# Designing a nanobody against a DUF222 domain-containing protein

The target was a DUF222 domain-containing protein from Actinopolymorpha alba.

Target sequence: MDPTSTDTGRHGFSVLVERIRARLAEESGALLWSTPHEELTDLLLSLEALSAQLEAVKLQVIREADRQDLGRTAGATCTAALLSSLLRMRPEHARAAVRLANDLDTALPLVQLALNAGEISADHARVIAKAIRDLPKEAGQETRAEAEQVLVEHARVFDPKDLAGLGKPS

Starting nanobody, numbered sequentially along the chain: QVQLVESGGGLVRPGGSLRLSCAASGSISGILRMGWYRQAPGKQRELVARINSLGNIKYADSVKGRFTISRDNAKNAVYLQMNSLKPEDTAVYYCNAENLFNGLEQYWGQGTQVTVSS

Co-folded model of the target and the binder:
Amino acid sequence: MDPTSTDTGRHGFSVLVERIRARLAEESGALLWSTPHEELTDLLLSLEALSAQLEAVKLQVIREADRQDLGRTAGATCTAALLSSLLRMRPEHARAAVRLANDLDTALPLVQLALNAGEISADHARVIAKAIRDLPKEAGQETRAEAEQVLVEHARVFDPKDLAGLGKPS
Amino acid sequence: QVQLVESGGGLVRPGGSLRLSCAASGSISGILRMGWYRQAPGKQRELVARINSLGNIKYADSVKGRFTISRDNAKNAVYLQMNSLKPEDTAVYYCNAENLFNGLEQYWGQGTQVTVSS
Repeated sequence: MDPTSTDTGRHGFSVLVERIRARLAEESGALLWSTPHEELTDLLLSLEALSAQLEAVKLQVIREADRQDLGRTAGATCTAALLSSLLRMRPEHARAAVRLANDLDTALPLVQLALNAGEISADHARVIAKAIRDLPKEAGQETRAEAEQVLVEHARVFDPKDLAGLGKPS
Repeated sequence: QVQLVESGGGLVRPGGSLRLSCAASGSISGILRMGWYRQAPGKQRELVARINSLGNIKYADSVKGRFTISRDNAKNAVYLQMNSLKPEDTAVYYCNAENLFNGLEQYWGQGTQVTVSS
């Protein structure tokens, strides 16, 4: 990913998001009544993957905003406070988003890669991050890495509820 | 909740083979890895082999090339094929399972004796 490669001097994410929003606005009145069943299935799959990829981009932006201390520039006490006021997010969701963004960058490379590729959802990522965070502090890095690998592979076949339920008694 | 039952131990001559089985019952979803540990008299329990739910395997150096761990997810079972047995392999062998959740909760079987002797 090359953050400086656009003609306008803007980050490629900025240009990409602008183009997506413009095209969505142009298509806002589109009708689906004649769409074949196979194409509807393909659209659902593609939209789910795209949603995950967009969330991955958003989390990367949140991580960088936190790294650059953007909230201080805007008069906020922390990144989560900035997100809450700027995006009108519930404070608890804003804190969770910052925590997830940081976890993906520092501790969960396999989850980050799967989310970037649209292979798992943001809900999967949250479940996995919580499960790894909940491991005993005595668990070594080898166990944490092994747990991440196992959970990412399970996320490819289980929905987030079933994934979270794997550790619960029946 | 989870109960582990070992079988397959016994007395065997050096160079012989044994196959250990471990069947798990109860709620075993969320298991990170299962495996075998052993404890000889006067020694600490040591890892022999373990296999995670993806099939990735770790062996103790002392058993590589002689022991093979495998699993059957449909039967909730793990197996240890022990070939070319040596007197040094004599120990009580314990099945172990580790749950991803509940504090990385561990489950242990009661153990099965393996004796390698002339």

Every structure and binding outcome described here was predicted by computation, not measured.

## CDR1, CDR2 and the target surface around E146

The first variant, S27T in CDR1, left predicted binding about the same. The serine had formed a hydrogen bond with target S170, whereas threonine found no lasting partner. That bond probably contributed little, and the starting design remained the current lead.

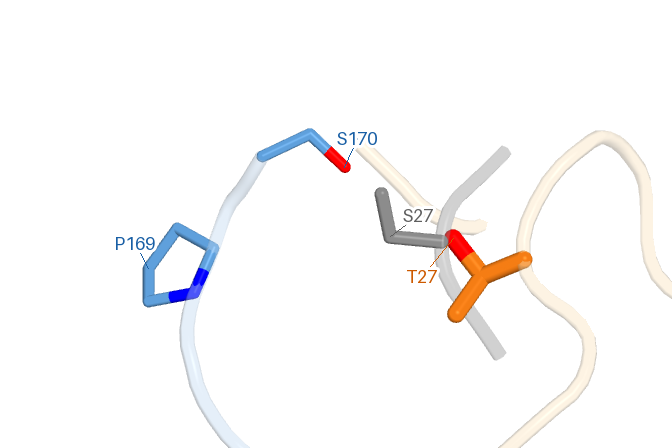
S27T beside target P169 and S170, with the old side chain in gray, the new one in orange and target residues in blue. Dashes in these pictures mark polar contacts in a single prediction; only those that persist from model to model count as bonds in the text.

R33K, also in CDR1, was predicted to impair binding severely. Arginine had made a hydrogen bond to target T143 and a salt bridge to target E146; with lysine, the nanobody could not be placed reliably. Since both residues are positive, arginine's longer reach and branched set of hydrogen bond donors probably mattered beyond charge alone.

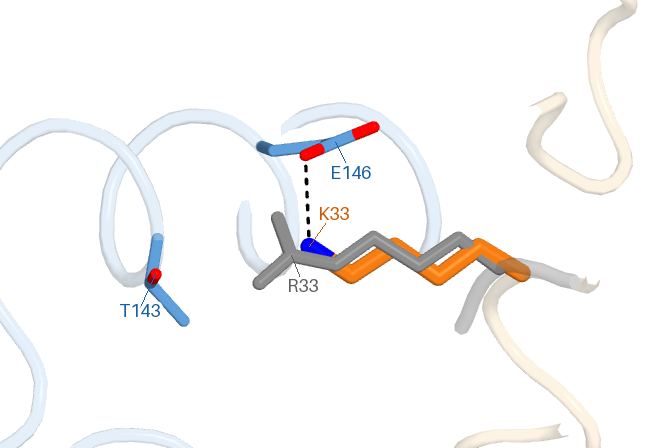
R33K with target T143 and E146.

A variant combining N52R and L54N in CDR2 with L100N in CDR3 came out far behind in the prediction. In the lead, N52 hydrogen-bonded to target E146, L54 lay against target Q149, V150 and E153, and L100 covered target A147 and L151. The variant had no dependable binding mode. Making two leucines polar may have removed useful hydrophobic contact, although the bulky arginine could also have been responsible.

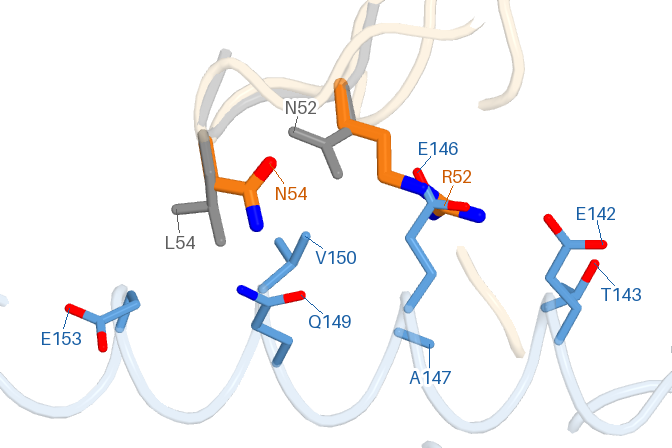
L54N and N52R laid onto the earlier pose, near target E146, Q149, V150 and E153.

Together, S27A and R33E in CDR1 and G103S in CDR3 were expected to hurt greatly. No convincing complex emerged. Binder S27 had already tolerated a change, and G103 had only grazed target P136. R33E was the likeliest cause, though it was not tested alone, because it put a negative charge where arginine had paired with target E146.

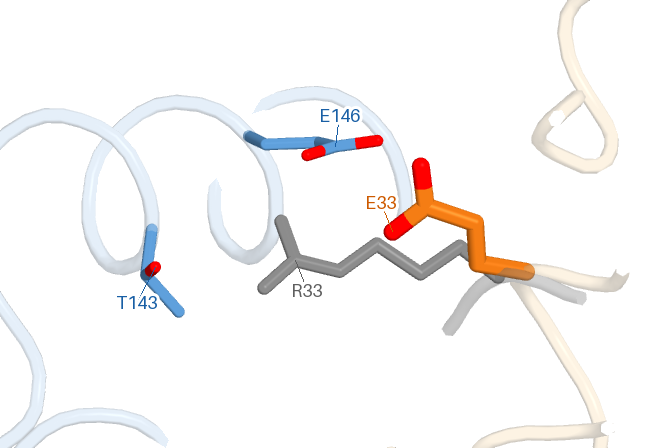
R33E with target T143 and E146.

With L54F in CDR2, the modelled interaction became much weaker. Phenylalanine met the same target residues as leucine, Q149, V150 and E153, but CDR1 lost its hydrogen bonds to target L166 and S170. New contacts from binder S29 to target H154 and from binder L100 to target V150 did not compensate. In this background, the larger ring appeared to disturb how the neighboring loop sat.

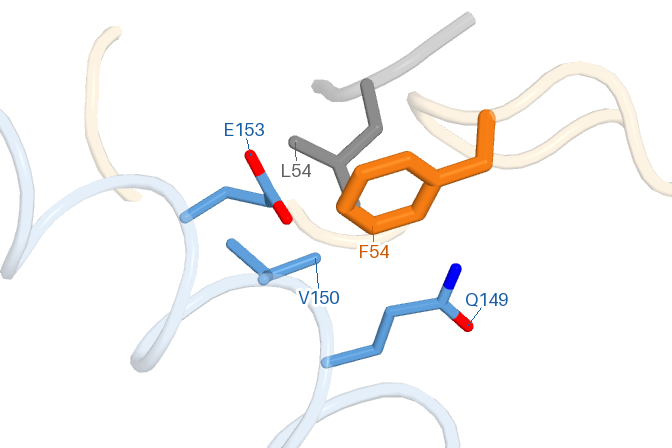
L54F against target Q149, V150 and E153.

S29G and L32G in CDR1, made with L104F in CDR3, were predicted to diminish binding sharply. In the lead, S29 hydrogen-bonded to the backbone of target L166, L32 rested on target E146, A147 and V150, and L104 touched target L135 and P136. The variant's placement was uncertain. The glycines may have removed contact and loosened CDR1, but their effect could not be separated from that of the new ring.

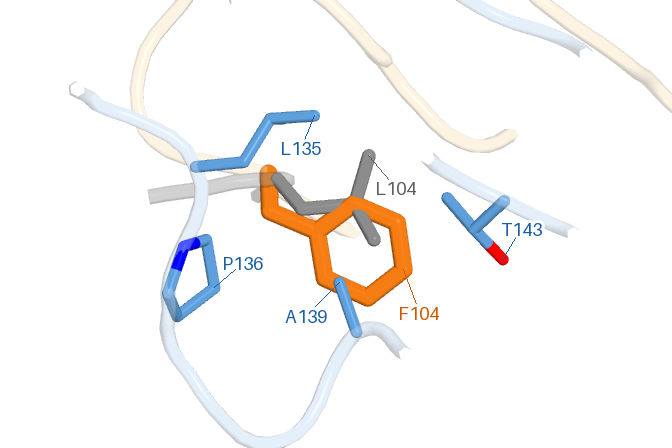
L104F near target L135, P136, A139 and T143.

## The CDR loops and the target's nonpolar surfaces

The CDR3 pair N99V and N102S came out ahead of the starting design in the prediction. Both asparagines had merely brushed target G167. Valine now settled against it, while serine made no consistent contact. Binder F101 also reached target V127, and the bond from binder S27 to target S170 disappeared. A compact nonpolar residue may have seated the loop better, but neither substitution was isolated. This variant became the current lead.

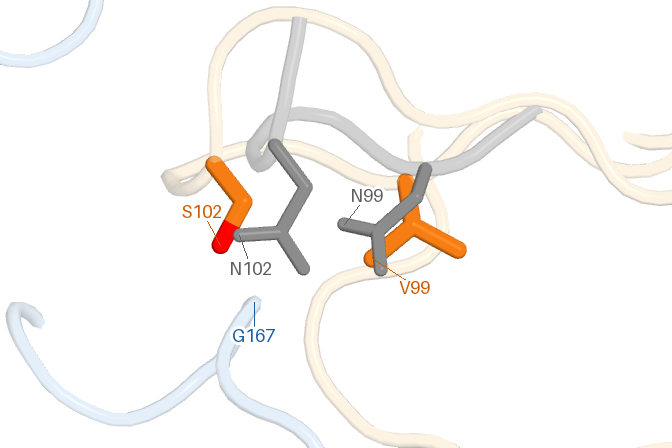
N99V and N102S near target G167.

Adding S29P in CDR1 and L54T in CDR2 made the modelled interaction far weaker. Proline kept serine's contact with target L166 and added F158, but threonine retained only Q149 of leucine's target partners. The nanobody shifted, separating binder L32 from target V150, binder K58 from target E142 and binder F101 from target V127. Either a stiffer CDR1 or the shorter side chain at position 54 could have caused the movement.

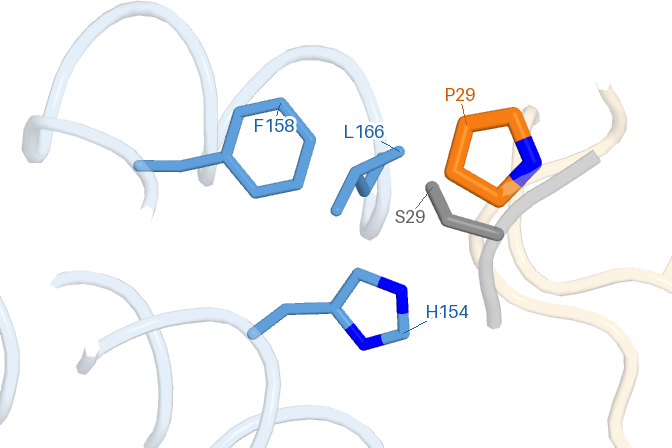
S29P near target H154, F158 and L166, with the old binder laid onto the new pose.

F101S in CDR3 was expected to hurt. The phenylalanine had spanned a largely nonpolar target patch comprising V127, A131, L151, L163, A164, L166 and G167. Serine reached only G167, and binder L104 also lost touch with target L135. The patch appeared to need more hydrophobic bulk than a small polar side chain could supply.

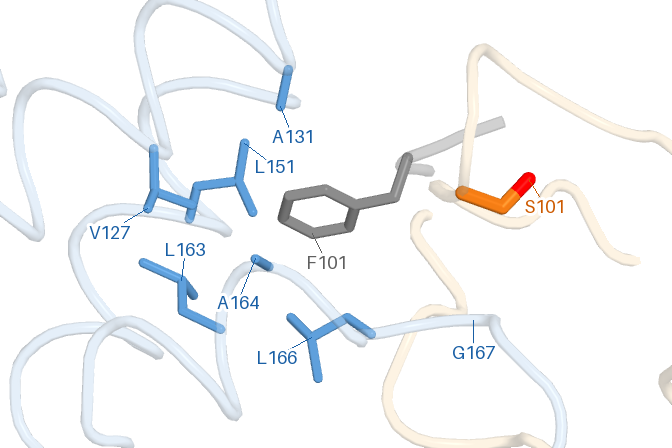
F101S among target V127, A131, L151, L163, A164, L166 and G167.

The prediction put a variant with S29P and G30S in CDR1 and N52K in CDR2 far behind the current lead. Binder S29 and, marginally, G30 had touched target L166, while N52 had hydrogen-bonded to target E146 and lain against V150. No trustworthy arrangement was found for the variant, so the cause remained unclear. As with N52R, a combination placing a positive residue near target E146 fared poorly.

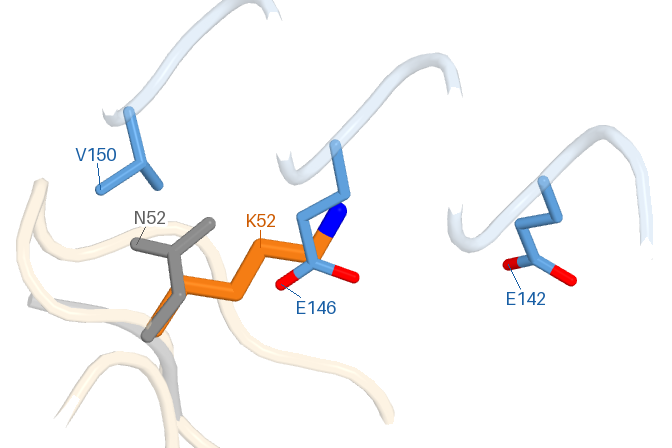
N52K laid onto the earlier pose, near target E142, E146 and V150.

L32F in CDR1 was predicted to improve binding. The ring occupied the same helical surface as leucine, at target E146, A147 and V150. Elsewhere in the loop, binder S27 and S29 gained backbone hydrogen bonds with target S170 and G167, respectively, and binder I28 met target G167. The broader side chain probably filled its site better and helped align CDR1 with the target's C-terminal loop. L32F was carried forward in the current lead.

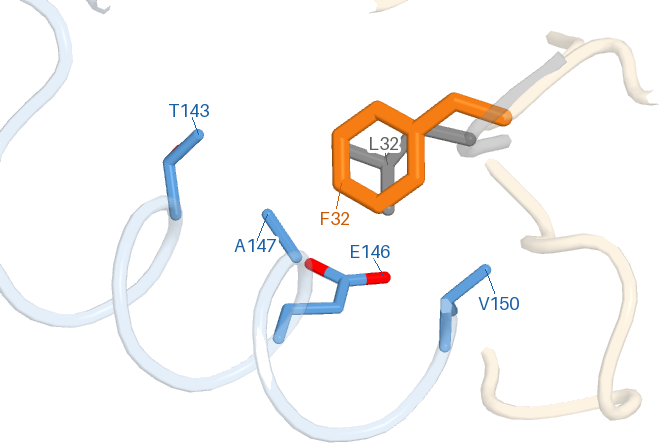
L32F against target T143, E146, A147 and V150.

## The target's C-terminal loop and the neighboring helix

I28K in CDR1, N56K in CDR2 and E105S in CDR3 were together predicted to boost binding. Position 28 exchanged its contact with target G167 for a backbone hydrogen bond with target K168. Position 56 lost a hydrogen bond to target Q149, and position 105 had no stable partner before or after.

Binder G26 took over from S27 in bonding to target S170, binder V2 met target P169, and binder V99 met target K168. Binder R33 and N52 fitted less closely against target E146 but kept their polar bonds to it. More extensive backbone pairing may explain the gain, although no single substitution could be credited. All three entered the current lead.

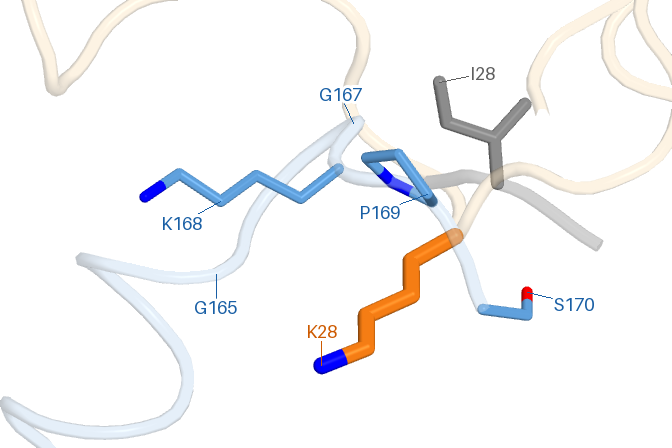
I28K alongside target G165, G167, K168, P169 and S170.

The CDR1 substitutions G30L and R33K greatly weakened the modelled interaction. Leucine reached target H154, F158 and L166, where glycine had made little contact, and formed a backbone bond with target G167. However, binder V2, G26 and K28 lost their hold on target residues 168 to 170. K33 kept the salt bridge to target E146 but lacked arginine's hydrogen bond to T143. The result agreed with the earlier R33K variant, so the effect of G30L itself remained unknown.

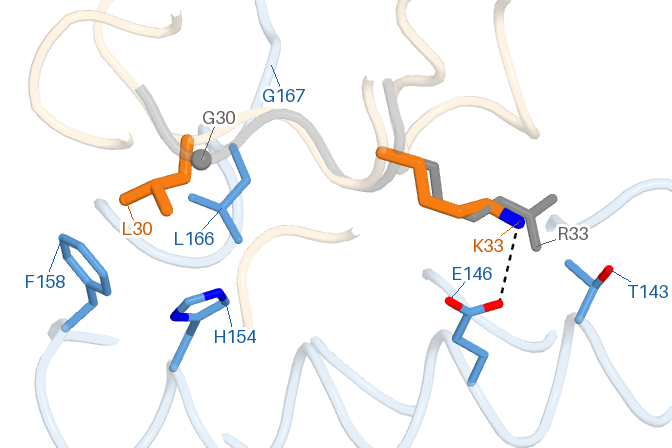
G30L and R33K with target T143, E146, H154, F158, L166 and G167.

L54F in CDR2, tried again on the current lead, made no appreciable difference to predicted binding. The ring kept contact with target V150 and E153 and exchanged Q149 for H154. This time no CDR1 bonds were lost, perhaps because that loop was now anchored differently. The cost of a substitution can thus depend on the surrounding sequence. The lead retained leucine.

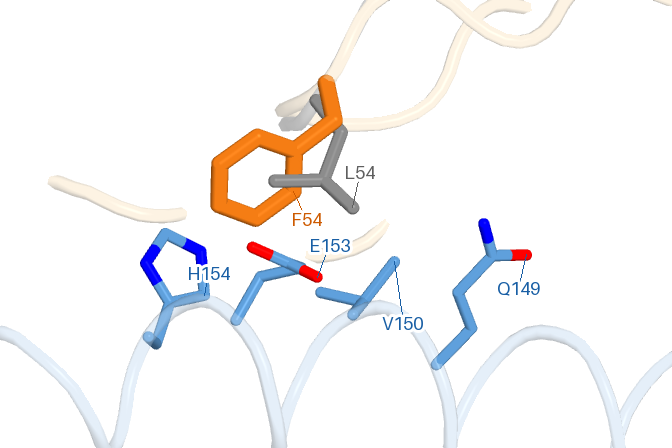
L54F with target Q149, V150, E153 and H154.

K58E in CDR2 came out roughly level in the prediction. Lysine had formed a salt bridge with target E142 in the starting design but hardly reached it in the current lead. Glutamate brought a like charge close to E142 without evident cost, suggesting a peripheral site where water could screen the repulsion. The substitution was not kept.

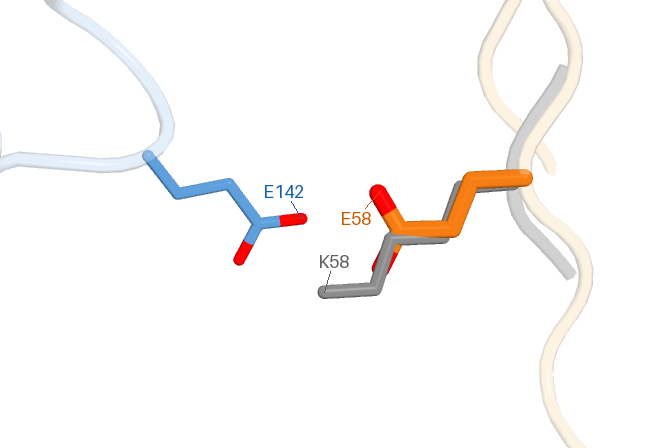
K58E near target E142.

F32S in CDR1 was predicted to impair binding heavily. Serine made no persistent contact where the ring had covered target E146, A147 and V150. The backbone bonds from binder K28 and S29 to the target's C-terminal loop also vanished, as did the contact of binder V2 with target P169. New salt bridges from binder R50 to target E142 and binder K56 to target E146 did not make up the loss. Like L32F, this suggested that bulk at position 32 supported the rest of CDR1.

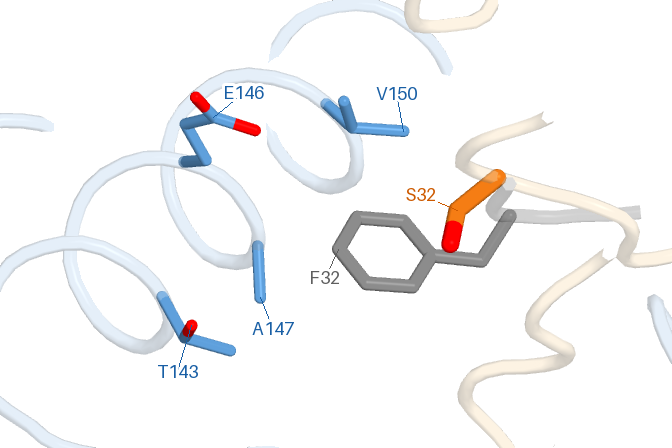
F32S with target T143, E146, A147 and V150.

## CDR3 and the surface around target L151

S53N in CDR2, combined with F101L and S102M in CDR3, was expected to hurt. Position 53 kept its hydrogen bond to target H154, and position 102 remained at the fringe, near target K168. Unlike phenylalanine, L101 missed target V127, L163 and K168, though it kept A131, L151 and A164 and added L166 and G167. Binder V2, G26 and K28 also lost their contacts with the target's C-terminal loop. Poorer filling of the nonpolar patch was a plausible cause, consistent with F101S, but was not isolated.

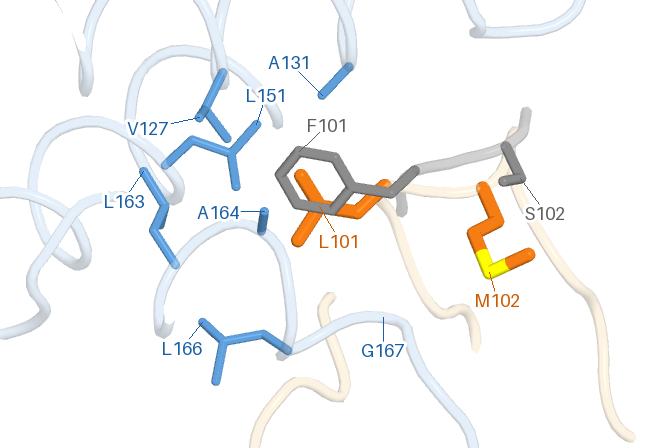
F101L and S102M with target V127, A131, L151, L163, A164, L166 and G167.

A variant carrying I31L in CDR1 and L100P in CDR3 came out behind in the prediction. Position 31 still touched target G167, whereas P100 kept target L151 but lost A147. Binder V99 also parted from target K168, although binder Y107 gained a hydrogen bond to the backbone of target G167 and binder N52 fitted more closely against target E146. Proline's shorter reach and constrained backbone may have been responsible, but I31L could have contributed.

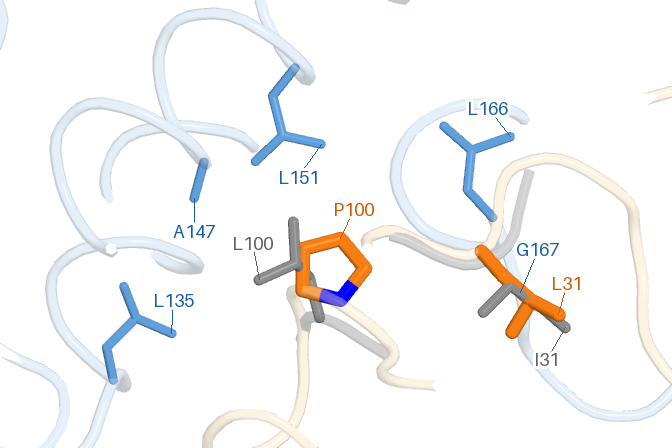
L100P and I31L with target L135, A147, L151, L166 and G167.

## The interface as a whole

The best design carried I28K, L32F, N56K, N99V, N102S and E105S. It came out far ahead of the starting nanobody in the prediction, and its interface was modelled with confidence.

Final sequence: QVQLVESGGGLVRPGGSLRLSCAASGSKSGIFRMGWYRQAPGKQRELVARINSLGKIKYADSVKGRFTISRDNAKNAVYLQMNSLKPEDTAVYYCNAEVLFSGLSQYWGQGTQVTVSS

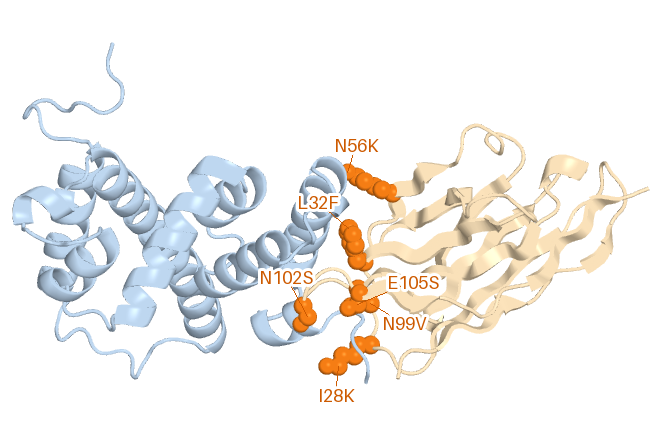
The final complex, with the target in pale blue, the binder in pale orange and side chains that differ from the start as orange spheres.

The predictions favored a binder with two large hydrophobic anchors. Phenylalanine was the best residue tried both at position 32, against target E146, A147 and V150, and at position 101, in the patch around target V127, L151 and L163. Binder leucines 54, 100 and 104 extended the nonpolar contact, although the evidence for them came mostly from combined substitutions.

The favored polar contacts were arginine at binder position 33, engaging target T143 and E146, and, less certainly, asparagine at position 52. The backbone of binder G26, K28 and S29 paired with the target's C-terminal loop, with V99 alongside. Binder positions 27 and 58 tolerated the single substitutions tried.

The predictions argued against shrinking either aromatic anchor or replacing R33, even with lysine. They also disfavored combinations that put long positive residues at position 52, small polar residues at 54 or 100, or proline at 29 or 100. Added bulk or new salt bridges did not pay when CDR1 lost its backbone bonds to the target.